Student: The target is glycine cleavage system protein H from Enterobacterales.

Target sequence: MKTKVMKFTPYFEWVNHYYQAQYRVGITEFAQQTLGEIVYLELPQPGSLVKKDEPCGFVESRKSVVDILAPLSGVIVAENRSLIMNPKQINQSPYEEGWLFTIETDDTQQWNSLLESEPHLENGRGIQND

Starting minibinder sequence: MRFRVLDAYRGARYTAYALEDEEGRLYLYPIIRKNGETIYRFAEVDALLIAFVFYALRRRPFEIIR

Predicted structure:
């Protein structure tokens, strides 16, 4: 299923230009490693409208939960239904079998604005356990 | 024992708290509403997971505070 170019959001999501005006979305290797074993998720339903950078679902691991943010505005045309029964596919194959959903959009400006390389926690700050 | 709340997220489908105990240990406490149930998870975690979760949830720069 690997296609040509993968782009990224600042929120550790990847986006592949999948087919014509359709883009496939998932979370990165860094995201799945940091979250740990994924046990549940909610994905946007086909037919739904989503807006770039707004929550459209979530992923639950054994220790945490995070929103899935839409990387592009458009219409959801497919979700990965195999994840409902086997969410660990996201951990096992985040860039292939672990894809989340597909967005259809003609907004090439939003696509062009996505990051060309996976982000990392540069000068990152958080809560440190001493 | 007692916990200090370091950060909190309150959304339609879940709430999550980042907590610190008196010994400086860090925890995540997500409270998830699904399928008519409320599910409580509580786990000791490191600062990276807290920063990641609240960065992703809040879309804001995160900081490691010493």
């Amino acid at each position: 299923m690997k296609t040509k170019v993968m782009k990224f959001t600042p929120y550790f999501e990847w986006v592949n230009h999948y087919y014509q005006a359709q883009y496939r979305v998932g979370i990165t290797e860094f995201a799945q490693q940091t979250l740990g074993e994924i046990v549940y998720l909610e994905l946007p339903q086909p037919g739904s409208l989503v807006k770039k950078d707004e929550p459209c679902g979530f992923v639950e691991s054994r220790k945490s939960v995070v929103d899935i943010l839409a990387p592009l505005s458009g219409v959801i045309v497919a979700e990965n239904r195999s994840l409902i029964m086997n969410p660990k596919q996201i951990n096992q194959s985040p860039y292939e079998e672990g894809w989340l959903f597909t967005i259809e959009t003609d907004d090439t400006q939003q696509w062009n604005s996505l990051l060309e390389s996976e982000p990392h926690l540069e000068n990152g700050r958080g809560i440190q356990n001493d | 024992m007692r916990f200090r709340v370091l950060d909190a997220y309150r959304g339609a489908r879940y709430t999550a708290y980042a907590l610190e105990d008196e010994e400086g240990r860090l925890y995540l406490y997500p409270i998830i509403r699904k399928n008519g149930e409320t599910i409580y998870r509580f786990a000791e975690v490191d600062a990276l997971l807290i920063a990641f979760v609240f960065y992703a949830l809040r879309r804001r720069p995160f900081e490691i505070i010493r």

Tutor: Every structure and every effect we discuss comes from a computed prediction of the interface, not from measurement.

Student: What does V45T, in a binder loop, do?

Tutor: Predicted binding is reduced. Val45 rests against the target's Lys63, and threonine swaps one of its methyl groups for a hydroxyl, which may suit the lysine's hydrocarbon stem less well. The mutant cannot be placed reliably on the target, so its contacts are unknown. The starting design remains the parent sequence, the one each change is made in and compared with.

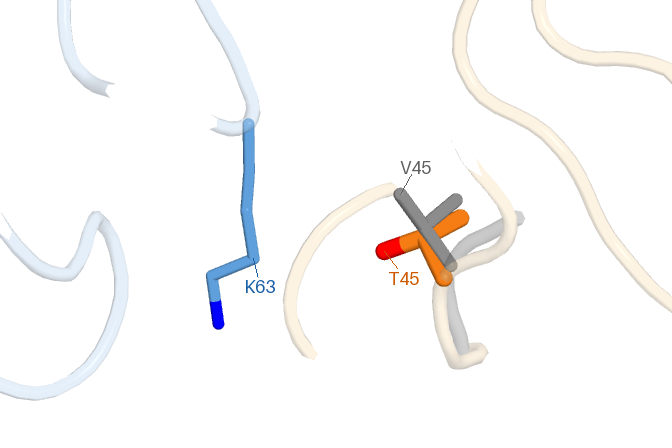
V45T beside target Lys63, with the old side chain gray, the new one orange and the target blue. Here and below, any dashes link polar atoms that lie close in one sampled model; the text goes by what most predictions agree on, which may be fewer bonds.

Student: What about L57R, in the binder's helix?

Tutor: Predicted binding is essentially unchanged. Like leucine, arginine lies against target Val66, and it adds a hydrogen bond to the backbone of target Asp67. That bond brings no clear benefit, so Leu57 stays.

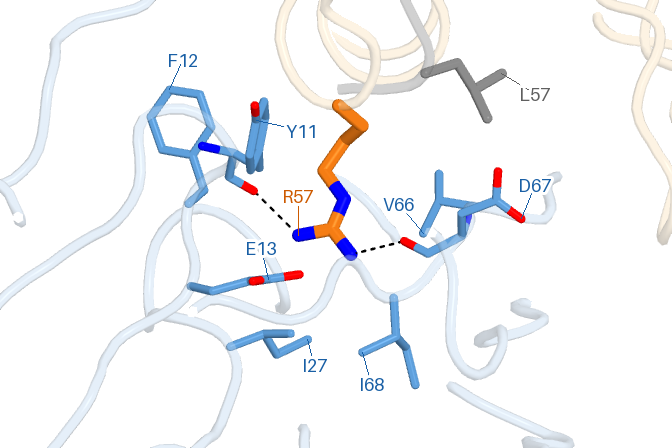
L57R, with the old binder laid onto the new pose, near target Tyr11, Glu13, Val66 and Asp67.

Student: And I50G, in the same helix?

Tutor: This mutant is predicted to bind far worse. Ile50 has no lasting contact with the target, and the glycine version yields no trustworthy arrangement of the complex, so contacts don't explain the loss. Glycine is flexible and lacks a side chain, so it may loosen the helix or the binder's own core.

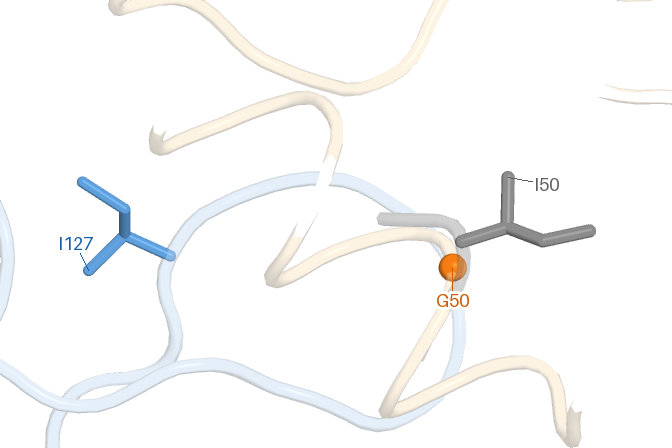
I50G, shown with target Ile127.

Student: How does I65L, near the binder's C-terminus, fare?

Tutor: It leaves predicted binding about the same and is not kept. Neither isomer engages the target steadily from this loop. Elsewhere, binder Ile32 leaves target Phe58 and binder Arg41 stops packing against target Glu60, at no evident cost.

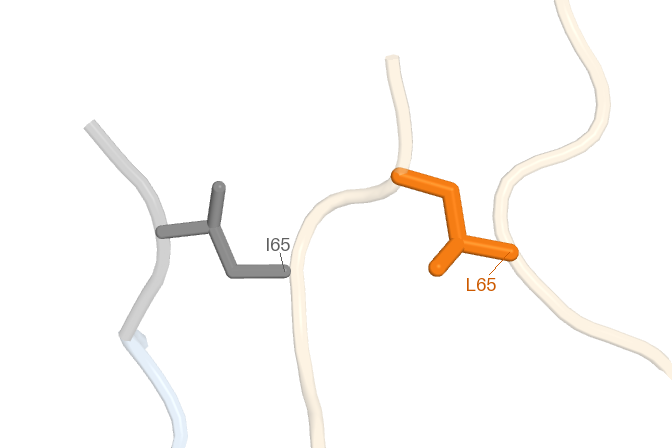
I65L, with the old binder laid onto the new pose and no target residue near enough to draw.

Student: What happens with A56K, in the helix?

Tutor: Predicted binding is improved. Alanine makes no regular contact here, whereas lysine reaches the target, forming a salt bridge with Glu13, hydrogen bonding to the backbone of Tyr11 and Asp67, and lying along Val66. Its charged tip and hydrocarbon stem plausibly match this mixed patch. Other contacts rearrange too, with binder Arg13 switching its salt bridge from target Glu42 to Asp67. A56K joins the parent sequence.

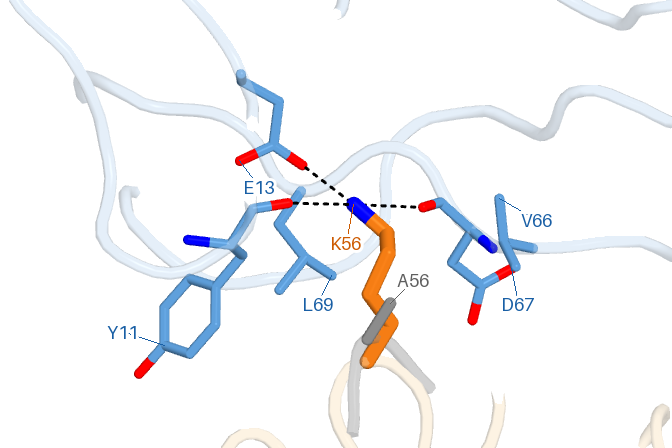
A56K among target Tyr11, Glu13, Val66, Asp67 and Leu69.

Student: What does V53N do, one helical turn earlier?

Tutor: The mutant is predicted to bind worse than the new parent sequence. Val53 sits against target Val66. Asparagine keeps that contact and adds a hydrogen bond to the backbone of target Val65, while salt bridges shift elsewhere. Taking a polar amide out of water beside these valines probably costs more than the bond repays.

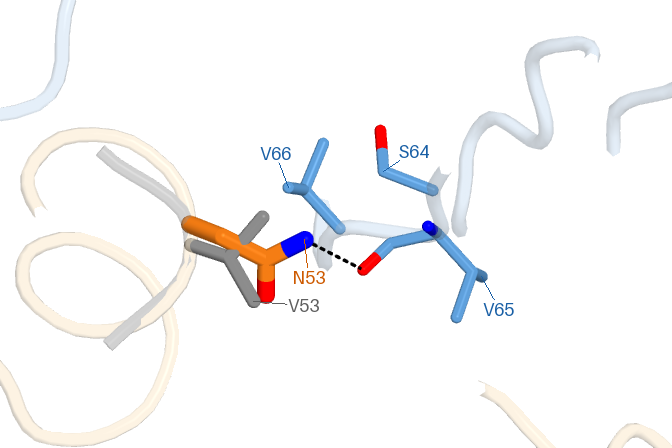
V53N beside target Ser64, Val65 and Val66.

Student: And R59T, in the loop after the helix?

Tutor: There is no real difference in predicted binding. Arg59 touches target Tyr11 and Leu69 and hydrogen bonds to the backbone of target Asp53. Threonine retains only the Tyr11 contact, which suggests that arginine's longer reach adds little. The parent sequence keeps Arg59.

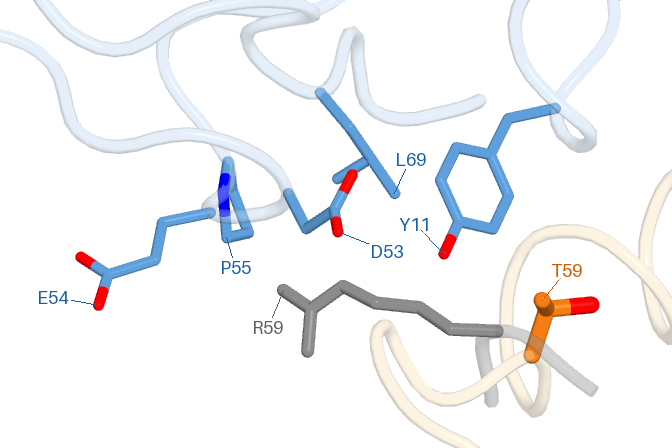
R59T with target Tyr11, Asp53 and Leu69.

Student: How does the helix change L49M turn out?

Tutor: It reduces predicted binding. Leu49 fits against target Thr34, Leu35, Lys63 and Ser64, and methionine keeps all but Ser64. Both side chains are hydrophobic and similar in size, so leucine's branched shape may fill this spot better than a flexible, unbranched chain.

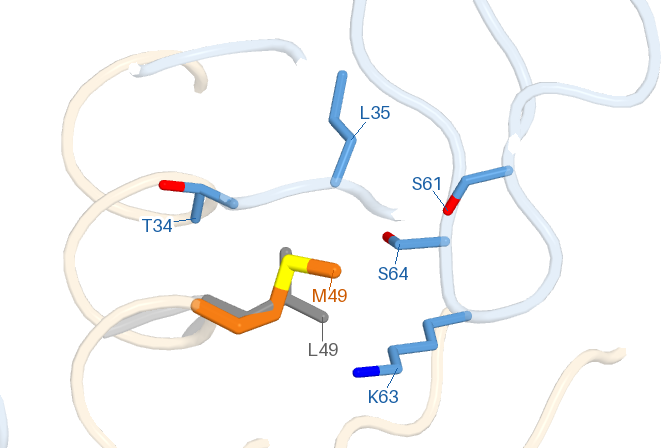
L49M against target Thr34, Leu35, Lys63 and Ser64.

Student: What about F52W, also in the helix?

Tutor: Predicted binding is greatly reduced. Phe52 nestles among target Phe12, Ala31, Thr34, Leu35, Val66 and Leu121. Tryptophan keeps most of these, loses Leu121 and hydrogen bonds to the backbone of target Tyr11, while binder Lys56 loses its own bond to that backbone. The larger ring may fit this mostly hydrophobic pocket awkwardly and disturb its neighbor.

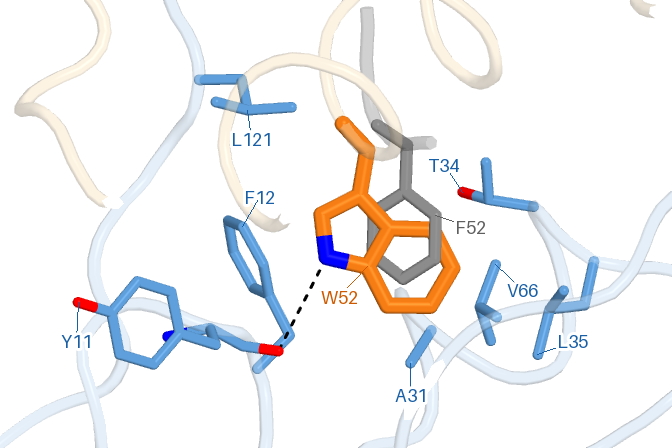
F52W among target Tyr11, Phe12, Ala31, Thr34, Leu35, Val66 and Leu121.

Student: What comes of A47E, near the start of the helix?

Tutor: This one is predicted to bind better. Neither alanine nor glutamate makes a persistent target contact, and binder Tyr14 stops packing against target Asp67, so the contacts offer no explanation. A negative charge often stabilizes the N-terminal end of a helix, which is one possibility here. The parent sequence now carries A47E and A56K.

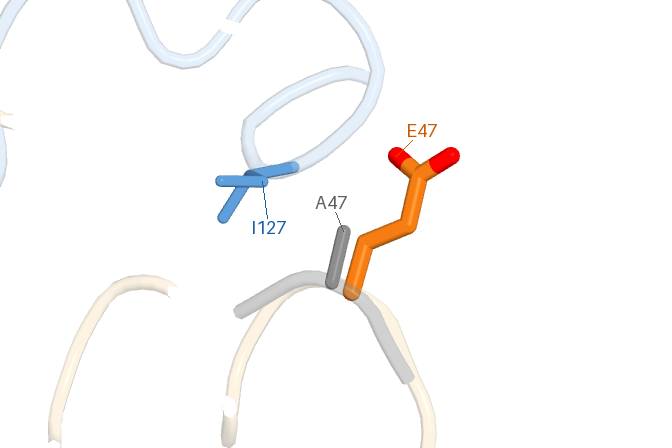
A47E, shown with target Ile127.

Student: Back at binder position 52, what does F52V do?

Tutor: Predicted binding is sharply reduced. In this parent sequence, Phe52 touches target Phe12, Phe30, Ala31, Thr34, Leu35, Val66 and Leu121. Valine reaches only Phe12, Phe30 and Thr34, presumably leaving much of the pocket empty. Together with the tryptophan mutant, this suggests that size and shape matter as well as hydrophobicity.

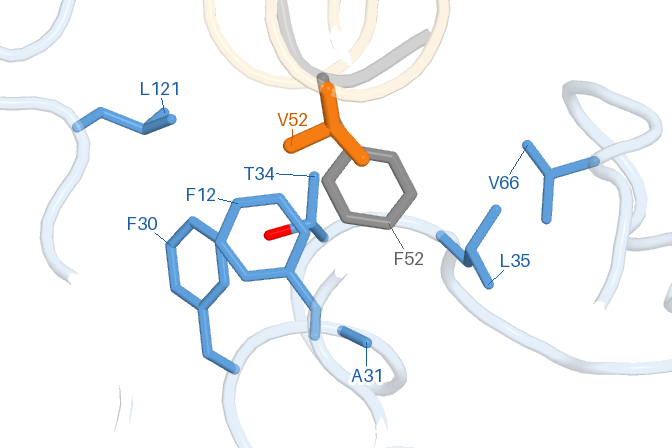
F52V among target Phe12, Phe30, Ala31, Thr34, Leu35, Val66 and Leu121.

Student: And Y55I, further along the helix?

Tutor: Predicted binding holds about level. Tyr55 lies against target Pro10, Tyr11 and Phe12 and hydrogen bonds to the Pro10 backbone. Isoleucine loses that bond and touches target Phe12 and Leu121, so nonpolar packing seems an adequate substitute. The change is not carried forward.

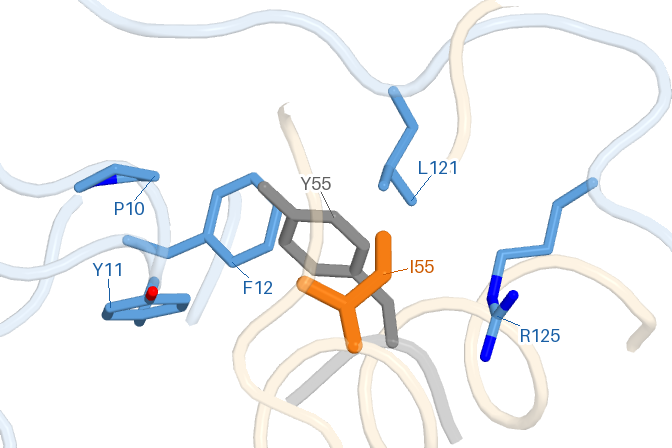
Y55I near target Pro10, Tyr11, Phe12 and Leu121.

Student: How does V53R compare with the parent sequence?

Tutor: It is predicted to bind worse. Arginine gives up valine's contact with target Val66, leans on target Val65 instead, and hydrogen bonds to that residue's backbone and to target Ser64. As with asparagine, new hydrogen bonds apparently fail to replace a compact nonpolar side chain.

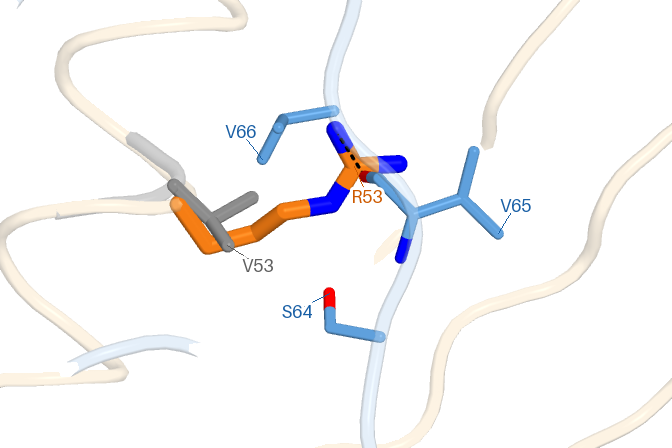
V53R beside target Ser64, Val65 and Val66.

Student: What is the effect of L49V?

Tutor: Predicted binding is reduced. Where leucine meets target Thr34, Leu35, Lys63 and Ser64, the shorter valine only grazes Thr34 and Lys63. Binder Leu48 also loses touch with target Thr34. Given the methionine result, this site seems to prefer both the reach and the shape of leucine.

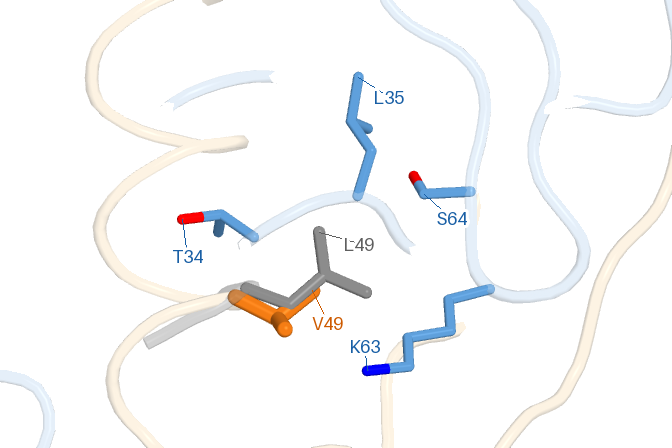
L49V with target Thr34, Leu35, Lys63 and Ser64.

Student: What about F52K?

Tutor: The mutant is predicted to bind much worse. It has no dependable placement on the target, so its contacts cannot be described. Phenylalanine's surroundings include target Phe12, Phe30, Leu35 and Val66, and burying a charge among such nonpolar groups would probably be costly, on top of losing the ring's fit.

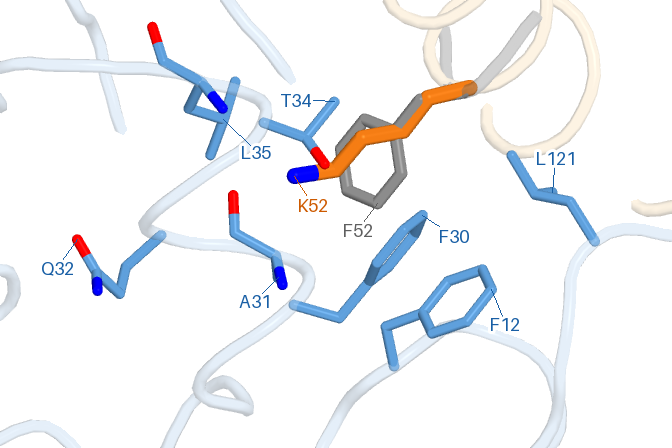
F52K laid onto the earlier design's pose, among target Phe12, Phe30, Ala31, Thr34, Leu35 and Leu121.

Student: What does I39P do in the binder's fourth strand?

Tutor: It reduces predicted binding. Ile39 only brushes target Phe58 and Glu60, and proline makes no consistent contact. The binder shifts, however: its Tyr14 and Ile32 lose contacts with target Val65, and its Arg41 no longer packs against target Glu60. Proline restricts the backbone and lacks an amide hydrogen, so it may distort the sheet that presents these residues.

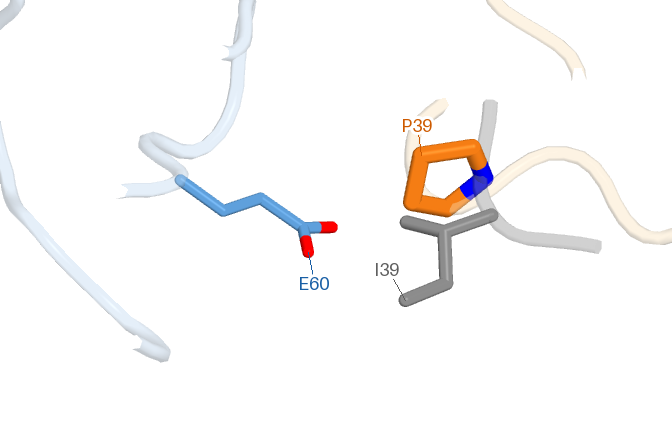
I39P near target Glu60, with the old binder laid onto the new pose.

Student: And A16S, in the second strand?

Tutor: Predicted binding is improved. Neither residue is in steady contact with the target, but the binder settles differently. Its Tyr9 regains a hydrogen bond to target Asp67, and its Arg13 leaves Asp67 to pair with target Glu42 and lie against Phe58. Binder Tyr14 loses a bond to the backbone of target Val65, and binder Lys34 its salt bridge with Glu42. The benefit looks indirect, and the contacts don't reveal how serine brings it about. A16S enters the parent sequence.

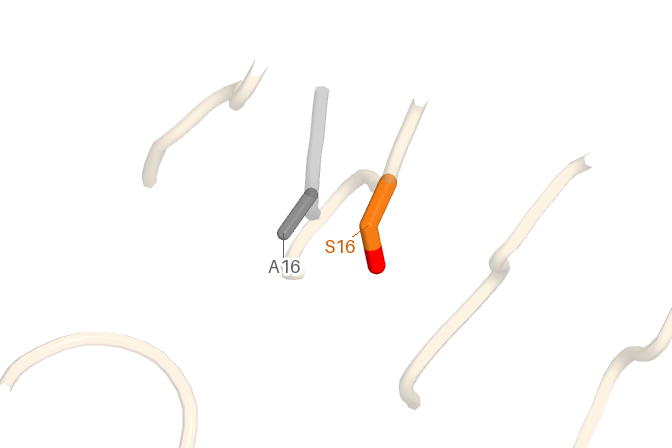
A16S, with no target residue near enough to draw.

Student: How does V45T fare in this parent sequence?

Tutor: Again it is predicted to bind worse. Valine rests against target Lys63, which threonine hardly reaches. Binder Leu28 and Pro30 also lose their contacts with target Ser64 and Val65, respectively. Since the two side chains are nearly the same size, the added polarity is the likelier cause.

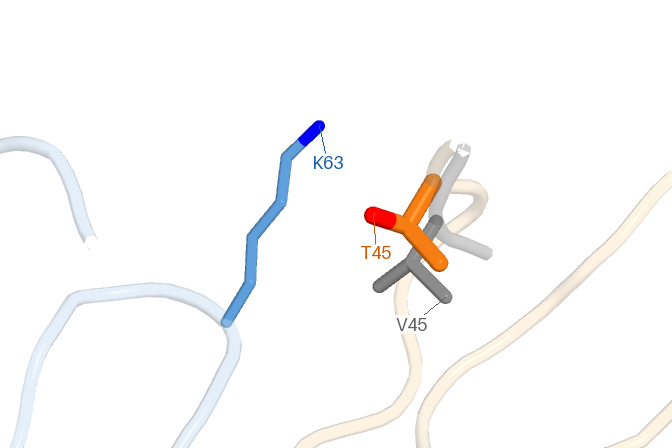
V45T beside target Lys63.

Student: And V53N, in the same background?

Tutor: This time predicted binding is greatly reduced. Asparagine keeps valine's contact with target Val66 and hydrogen bonds to target Ser64 and the Val65 backbone, while the backbone of binder Glu44 loses its bond to target Lys63. Every polar replacement tried here points to a preference for nonpolar packing, though the contacts don't clearly explain why this loss is larger.

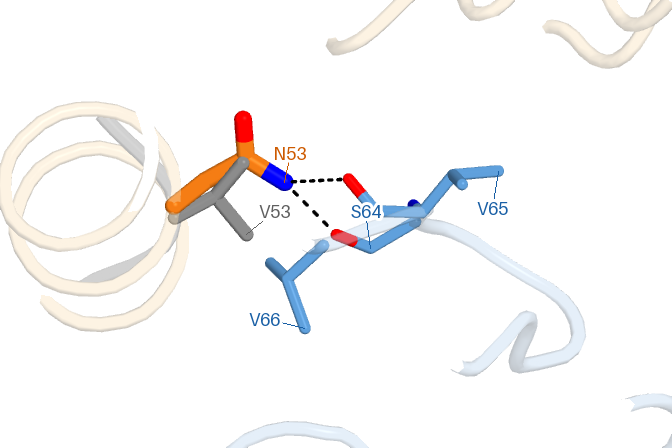
V53N with target Ser64, Val65 and Val66.

Student: Which design comes out best overall?

Tutor: The one carrying A16S, A47E and A56K. It is predicted to bind far better than the starting design, and its interface is modelled with confidence.

Final sequence: MRFRVLDAYRGARYTSYALEDEEGRLYLYPIIRKNGETIYRFAEVDELLIAFVFYKLRRRPFEIIR

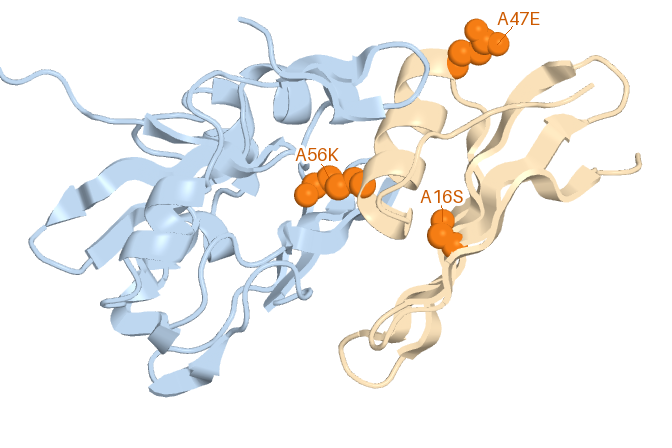
The whole final complex, with the target pale blue, the binder pale orange and the side chains from A16S, A47E and A56K as orange spheres.

Student: So what does this target want from a binder?

Tutor: The predictions favor a helix with closely fitted nonpolar side chains. Binder position 52 is the most demanding of those tried: phenylalanine suits the pocket of target Phe12, Phe30, Ala31, Thr34 and Leu35, while larger, smaller and charged replacements all do much worse. Around it, they favor leucine at 49 by target Thr34, valine at 53 against target Val66, and valine at loop position 45 against target Lys63. Lysine at 56 adds a charge where the target offers partners, in Glu13 and the backbone of Tyr11 and Asp67.

The binder's sheet supplies the rest, with Tyr14 against target Phe58, Val65 and Val66, Tyr9 and Tyr14 bonding to target Asp67, and Lys34 and Arg41 pairing with target Glu60. Binder Arg13, in a loop, pairs with target Glu42. No mutant tests those residues directly. Binder Ser16 and Glu47 are favored without steady target contacts, while positions 55, 57, 59 and 65 each tolerate the one change tried.

The predictions argue against trading snug nonpolar packing for extra hydrogen bonds, and against glycine at helix position 50 or proline at strand position 39, even though the original side chains there make little contact with the target.